The target is the phosphopantetheine attachment site from Alphaproteobacteria.

Target sequence: MPAHDLTPRRCWDALLEAVTEILDDLGEEPGDMTRQTQINADLGLSSVEAIHLAITLENRLHIALRFEDLAVRDGDYVDDLALGEIHDFVLKSADIAVEAE

Starting binder sequence: SSKDKDEEERNIRALLELLMILRLARENGDPDADIISQMAQDHFRRNRKEMRERSGLPRILARLLREILERAPGLSPKVKRAIRRLIRRLERA

A model of the two together, with the target as the first chain:
């Protein structure tokens, strides 16, 4: 199913839903989540959860995510990712225009 | 330690390779591409604690890949070869 109706808001909501479900699996409540929330430092998610999150987003949003492009910077695996970084990557991967503020 | 970091890097690479396999199946239009993505998600959910342990991840991931080969026949030969290659790598660790 193509993802023709994706919006930045829809993608953000899908991201938060996926994160919330993964936290539920871990027995954790999400608290307030913002663009600055770091998935490892703030939410306790490991690389396993990051991959699970990527799979979930690809499946629910019907998009292709080259997550390795986000996970590797300057030849090294990144230590952490902010939700805003993931959101921006999802929008870029889905070819959704990011509005200037 | 250096040994622990090497093991963690191998695990991350294997997880990324899983993602690439799932993407390949979808790009090929394989009939079971969505099913194997769902199998992966269910497998992560069921095995969360063991997969977070550095030494447990290769065995648990290999189990998923074998289940995919057995239960998802609608995958192209290219996708099946990639899965088998990853299994061999995981079992050597």
């Amino acid at each position: 199913m193509p993802a023709h109706d994706l919006t930045p808001r829809r993608c953000w909501d899908a991201l938060l839903e996926a994160v919330t479900e993964i936290l539920d699996d871990l027995g954790e409540e999400p608290g307030d989540m913002t663009r600055q929330t770091q998935i490892n430092a703030d939410l306790g998610l490991s690389s396993v959860e990051a991959i699970h999150l990527a799979i979930t987003l690809e499946n629910r949003l019907h998009i292709a995510l080259r997550f390795e492009d986000l996970a590797v910077r300057d030849g090294d695996y990144v230590d952490d990712l902010a939700l805003g970084e993931i959101h921006d990557f999802v929008l870029k991967s889905a070819d959704i225009a990011v509005e200037a503020e | 330690s250096s040994k622990d970091k090497d093991e963690e890097e191998r695990n991350i690479r294997a997880l990324l390779e899983l993602l690439m396999i799932l993407r390949l199946a979808r790009e090929n239009g394989d009939p079971d591409a969505d099913i194997i993505s769902q199998m992966a998600q269910d497998h992560f959910r069921r095995n969360r604690k063991e997969m977070r342990e550095r030494s447990g991840l290769p065995r648990i991931l290999a189990r998923l890949l074998r289940e995919i080969l057995e239960r998802a026949p609608g995958l192209s030969p290219k996708v099946k070869r990639a899965i088998r290659r990853l299994i061999r790598r995981l079992e050597r660790a």

All structures here are computed, and every verdict on binding comes from a prediction of the interface rather than a measurement.

Trial 1 puts L22H in helix 1 of the binder and R48A in helix 2. The modelled interaction gets stronger. R48 forms salt bridges with target D25 and E49 and a hydrogen bond to H52, whereas A48 simply rests against target D25 and L26. Binder position 22 gives up its packing on target I55 and only grazes E58. Elsewhere, binder I12 reaches target V48 and I51, and binder Q41 gains a hydrogen bond to target N59. Removing a long arginine may let the helices settle better, though neither substitution is tested alone. This design becomes the reference, the one that later trials build on.

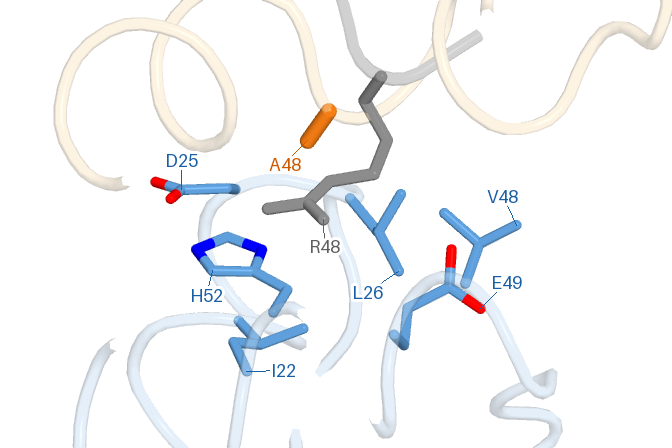
R48A beside target D25, L26, E49 and H52, with the old side chain gray, the new one orange and target residues blue. Throughout, dashed lines are the polar contacts of just the one model drawn; the discussion ignores those that don't recur across predictions.

Trial 2 makes L16Q in helix 1, and computed binding is essentially level. The leucine lies against target I51 and Y77. Glutamine loses I51 but stays on Y77 and hydrogen-bonds to it, so a polar contact plausibly makes up for a hydrophobic one. The reference keeps L16.

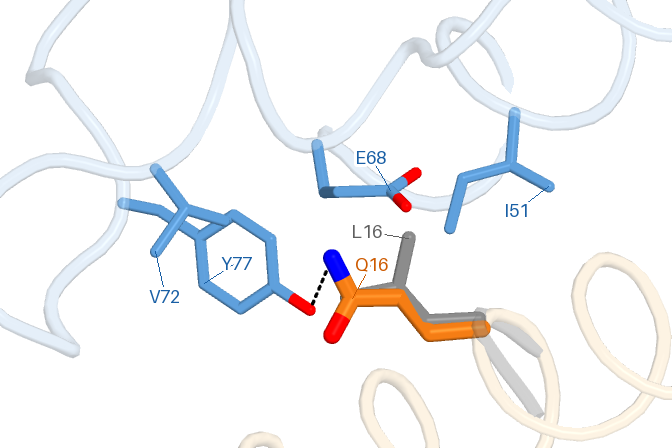
L16Q with target I51, E68, V72 and Y77.

Trial 3 combines A40Q in helix 2 with L57W in helix 3. The calculation strongly disfavors the pair. Q40 makes fuller contact with target I55 than alanine does, and W57 meets target V48 as leucine does. However, binder I12 leaves target V48 and I51, and binder L16 also leaves I51. The added bulk may prop helix 1 away from this hydrophobic patch. Neither substitution is kept.

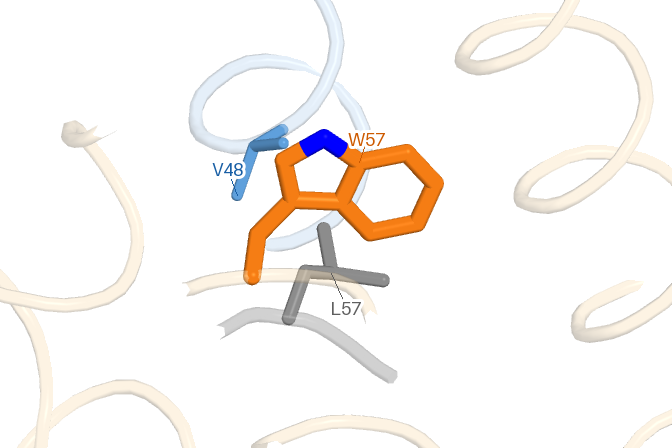
L57W next to target V48.

Trial 4 tests R52Y in helix 2, and computed binding goes down sharply. The arginine lies on target L26, donates a hydrogen bond to the backbone of G44 and forms a salt bridge with E49. Tyrosine touches target L26 and E49 but makes neither polar interaction. As the only substitution, it suggests that this acidic site suits arginine's charge and hydrogen-bonding reach. R52 stays.

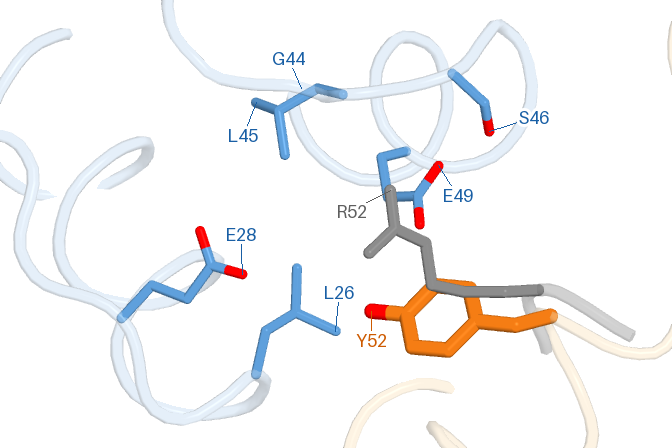
R52Y among target L26, E28, G44 and E49.

Trial 5, with R13S in helix 1 and Q41G in helix 2, is inferior by the score. Binder position 13 only skims target Y77 with either side chain. Q41 sits against target T56 and hydrogen-bonds to N59, while glycine has just faint contact with target H52 and I55. Those losses, along with glycine's tendency to loosen a helix, make Q41G the likelier cause. The reference is unchanged.

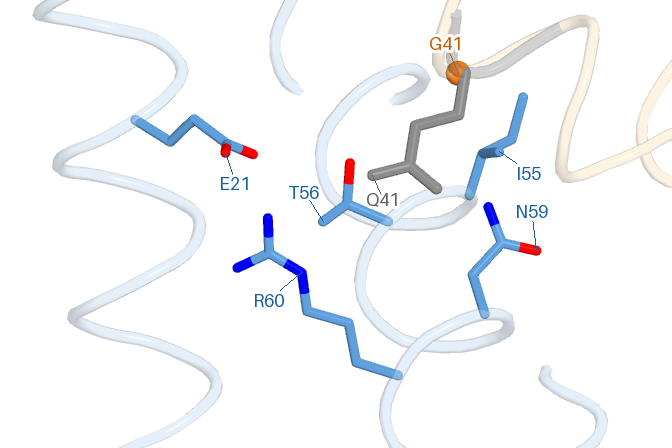
Q41G with target I55, T56 and N59.

Trial 6 pairs R23K in helix 1 with F44L in helix 2. The modelled interaction gets much weaker. K23 loses the arginine's salt bridge to target E68 and its packing on R66, yet remains near the positive charge of R66. Binder F44 spans target H52 and I55, while the smaller leucine reaches only H52. Both substitutions look conservative, but each removes contacts and either could be responsible. Both are dropped.

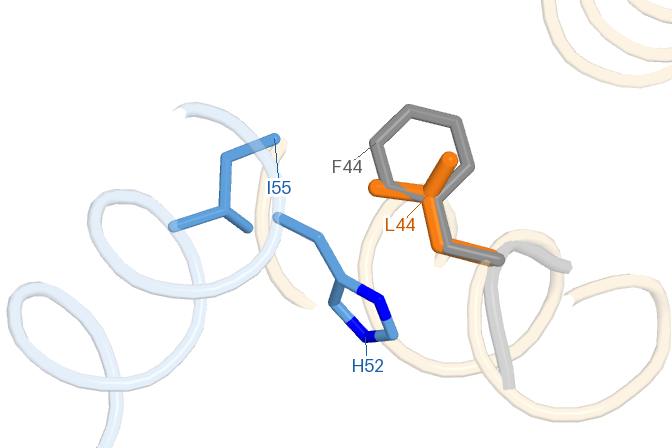
F44L beside target H52 and I55.

Trial 7 introduces I12L in helix 1 and A48L in helix 2, which is computed to be highly unfavorable. L12 retains target S47, I51 and Y77 but loses V48. Binder L48 retains target L26 but loses D25. Leucine may be the wrong shape at the first site or too large at the second, and the trial cannot separate these readings. The reference keeps I12 and A48.

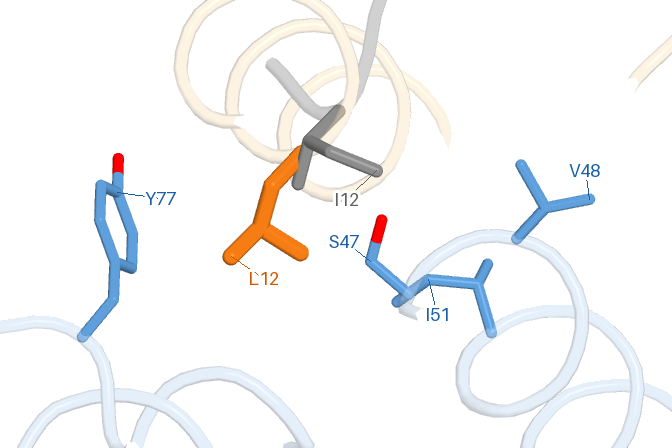
I12L with target S47, V48, I51 and Y77.

Trial 8 makes L15H in helix 1 with A40S and R45M in helix 2. The result is far inferior by the score. The binder cannot be placed reliably on the target, so only the old contacts can be read. L15 covers target V48 and I51, A40 hardly reaches target I55, and R45 forms salt bridges with target E21 and D25. A polar histidine on the hydrophobic patch is one plausible cost. None of the three is carried forward.

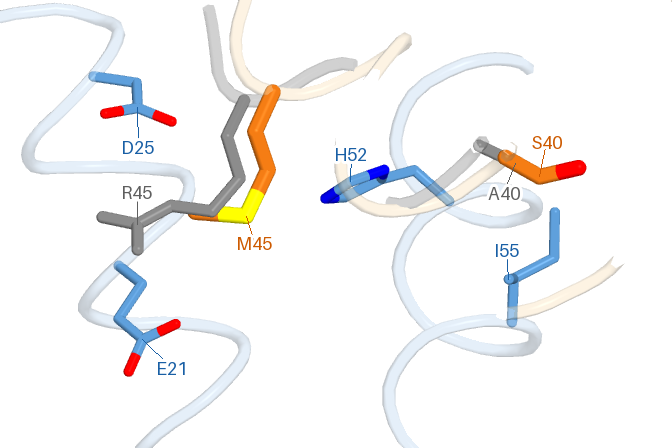
R45M and A40S with target E21, D25, H52 and I55.

Trial 9 tests L16F in helix 1, and computed binding goes up. Phenylalanine keeps the leucine's contacts with target I51 and Y77 and extends to F67 and E68. The broad ring appears to fill this partly aromatic surface more completely, enough to outweigh binder I12 slipping off target V48 and I51. The design with F16 is the new reference.

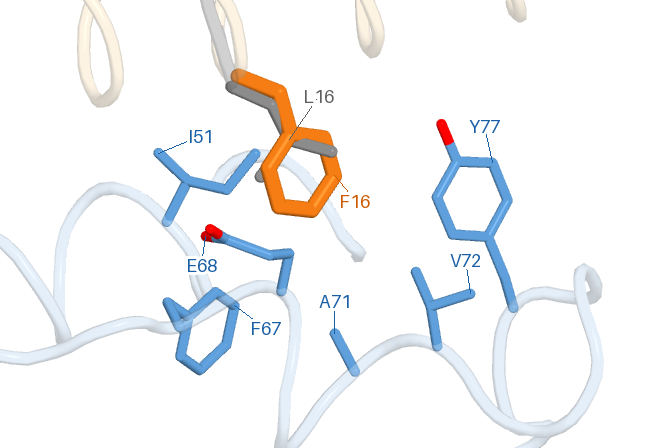
L16F among target I51, F67, E68 and Y77.

Trial 10 combines L15Y in helix 1 with R45N in helix 2, and the modelled interaction becomes far weaker. Y15 holds target I51 but loses V48. N45 replaces the salt bridges to target E21 and D25 with hydrogen bonds to E21 and H52, while still touching D25. Binder I12 regains target V48 and I51 without rescuing the design. Tyrosine may fit poorly where leucine sits, although its effect is not isolated. The reference stands.

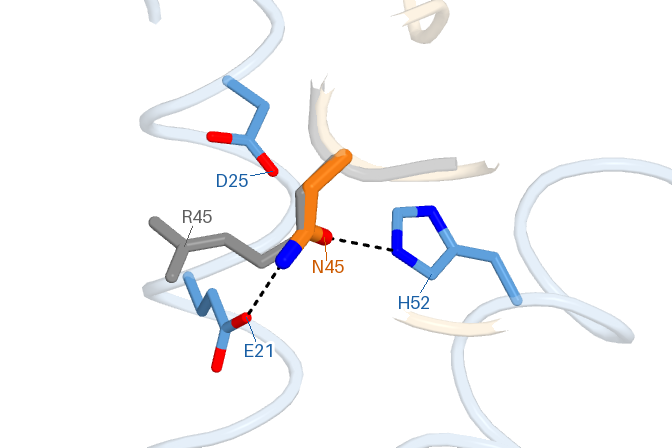
R45N with target E21, D25 and H52.

Trial 11 places E9R in helix 1, and the calculation is about indifferent to it. The glutamate has no lasting contact with the target, while arginine reaches target D76 to form a salt bridge. An ion pair at the rim competes with water, which may explain why it adds so little. E9 is retained.

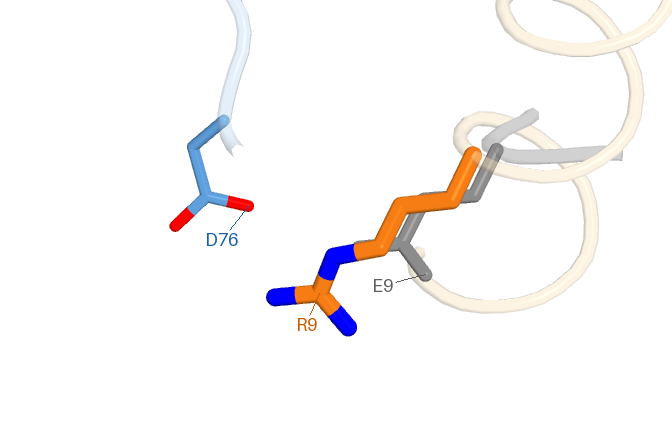
E9R next to target D76.

Trial 12 makes R23K and R26Y in helix 1 with R52V in helix 2. Computed binding goes down steeply. K23 again lacks the salt bridge to target E68, and Y26 trades a salt bridge with target E58 for packing on I63 alongside A64. V52 still touches target E49 but cannot pair with its charge or hydrogen-bond to the backbone of G44. The loss at binder position 52 agrees with trial 4, though all three may contribute. The arginines stay.

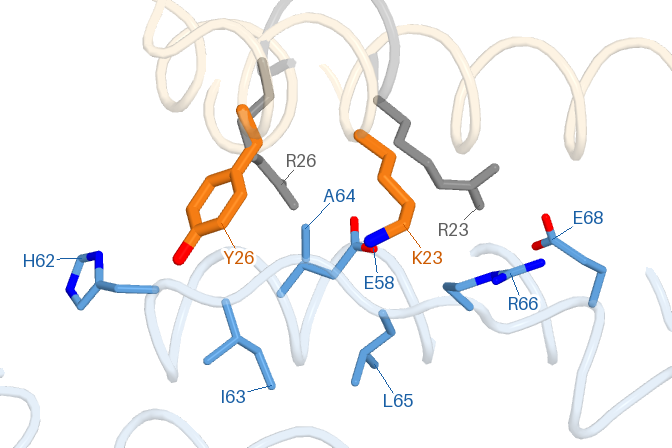
R26Y and R23K with target E58, I63, A64, R66 and E68.

Trial 13 changes each helix, with R26E, K49Y and L57K. The set is heavily disfavored by the calculation, and no dependable bound arrangement emerges. In the reference, R26 pairs with target E58, K49 lies on target L26, and L57 lies on target V48. Glutamate could repel E58, and lysine would bring a charge to hydrophobic V48, but there are no new contacts to confirm either idea. All three are discarded.

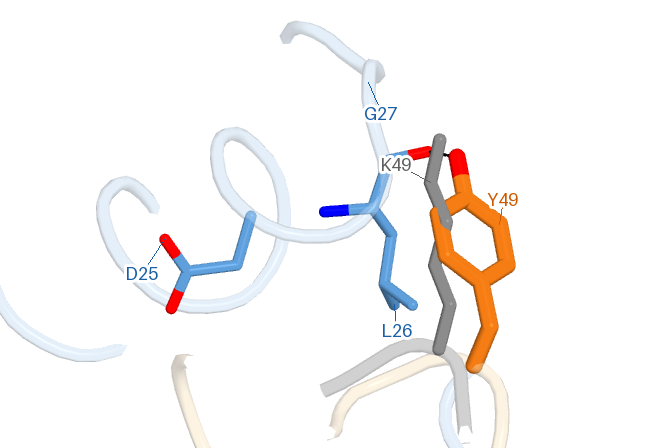
K49Y beside target D25, L26 and G27.

Trial 14 makes H22L in helix 1 with Q38F and R45S in helix 2. This combination is computed to be favorable. L22 restores the original packing on target I55, and F38 lies against target N59, which the glutamine only brushes. S45 gives up the salt bridges to target E21 and D25, but hydrogen-bonds to D25 and H52 and removes a positive charge near target R60. Binder F44 also gains target V48, and binder R26 hydrogen-bonds to target N59. Better packing and less repulsion may both help, so no single substitution takes the credit. All three enter the reference.

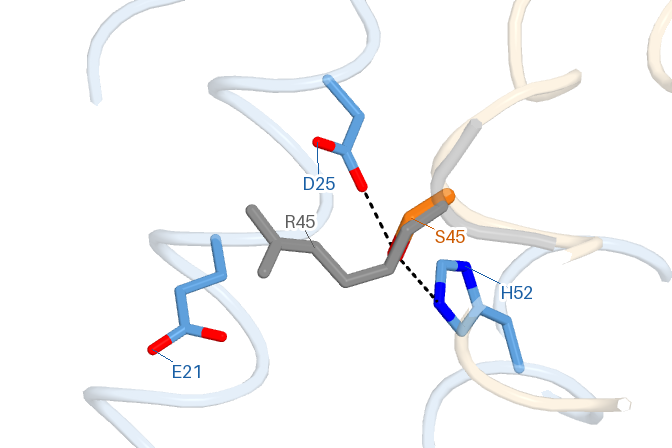
R45S with target E21, D25 and H52.

Trial 15, with K3A in helix 1 and Q41E in helix 2, is roughly equal by the score. Binder position 3 has no persistent target contact in either form. E41 preserves the glutamine's contacts with target T56 and N59 and adds a salt bridge to R60, while binder S45 loses its hydrogen bond to target H52. These changes may offset each other. Neither substitution is adopted.

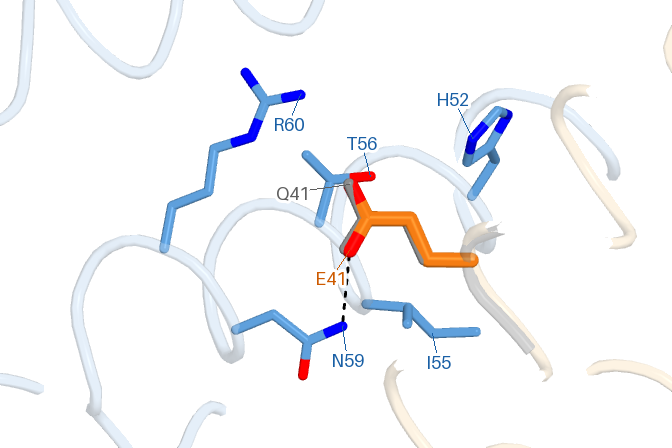
Q41E with target T56, N59 and R60.

Trial 16 combines F16V in helix 1 with Q41E and S45K in helix 2, and the modelled interaction gets weaker. F16 covers target I51, F67, E68, A71 and Y77, whereas valine scarcely reaches E68. E41 again pairs with target R60. K45 replaces the serine's hydrogen bonds with a salt bridge to target D25 and packing on H52, and binder A48 loses target L26. Given trials 9 and 15, the missing ring is the likeliest cost, though lysine may share it. The reference is kept.

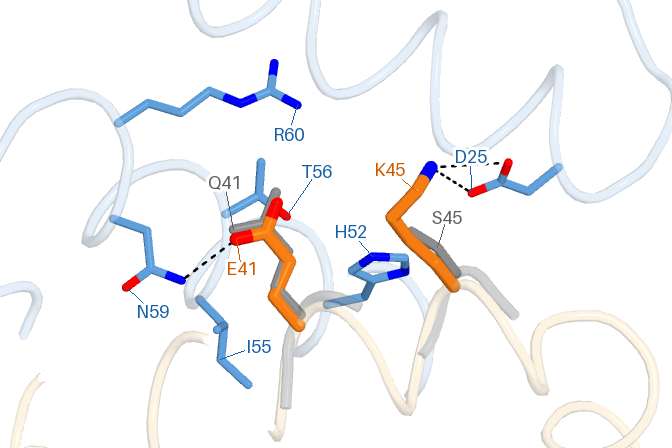
Q41E and S45K with target D25, H52, T56, N59 and R60.

The best design overall comes from trial 14 and is far superior to the start by the score. It carries L16F, Q38F, R45S and R48A, with position 22 back at leucine.

Final binder sequence: SSKDKDEEERNIRALFELLMILRLARENGDPDADIISFMAQDHFSRNAKEMRERSGLPRILARLLREILERAPGLSPKVKRAIRRLIRRLERA

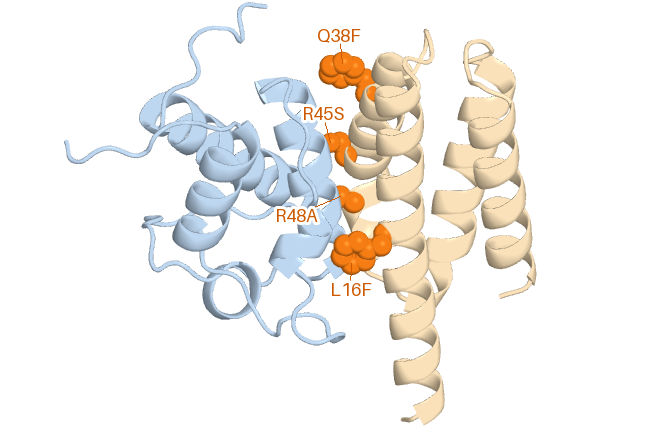
The whole final complex, with the target pale blue, the binder pale orange and the side chains that differ from the start as orange spheres.

The predictions favor a binder that covers target V48, I51 and I55 with well-fitted hydrophobic side chains, here L15, L19, L22, F44, M51 and L57, with binder I12 alongside on target S47 and Y77. Single substitutions give the clearest support to phenylalanine at binder position 16, against target F67 and Y77, and to arginine at position 52, reaching target E49 and the backbone of G44.

Evidence from combined substitutions is less certain. It favors small side chains at binder positions 45 and 48 facing target D25, phenylalanine at 38, arginine at 23 for target E68, and arginine at 26 near target E58 and N59. Either glutamine or glutamate at binder position 41 can hydrogen-bond to target N59. The predictions argue against replacing R52 and, more tentatively, against polar or bulky replacements at binder positions 15 and 57, shrinking F16 or F44, and glycine at 41. Extra salt bridges to target D76 or R60 bring no clear computed gain.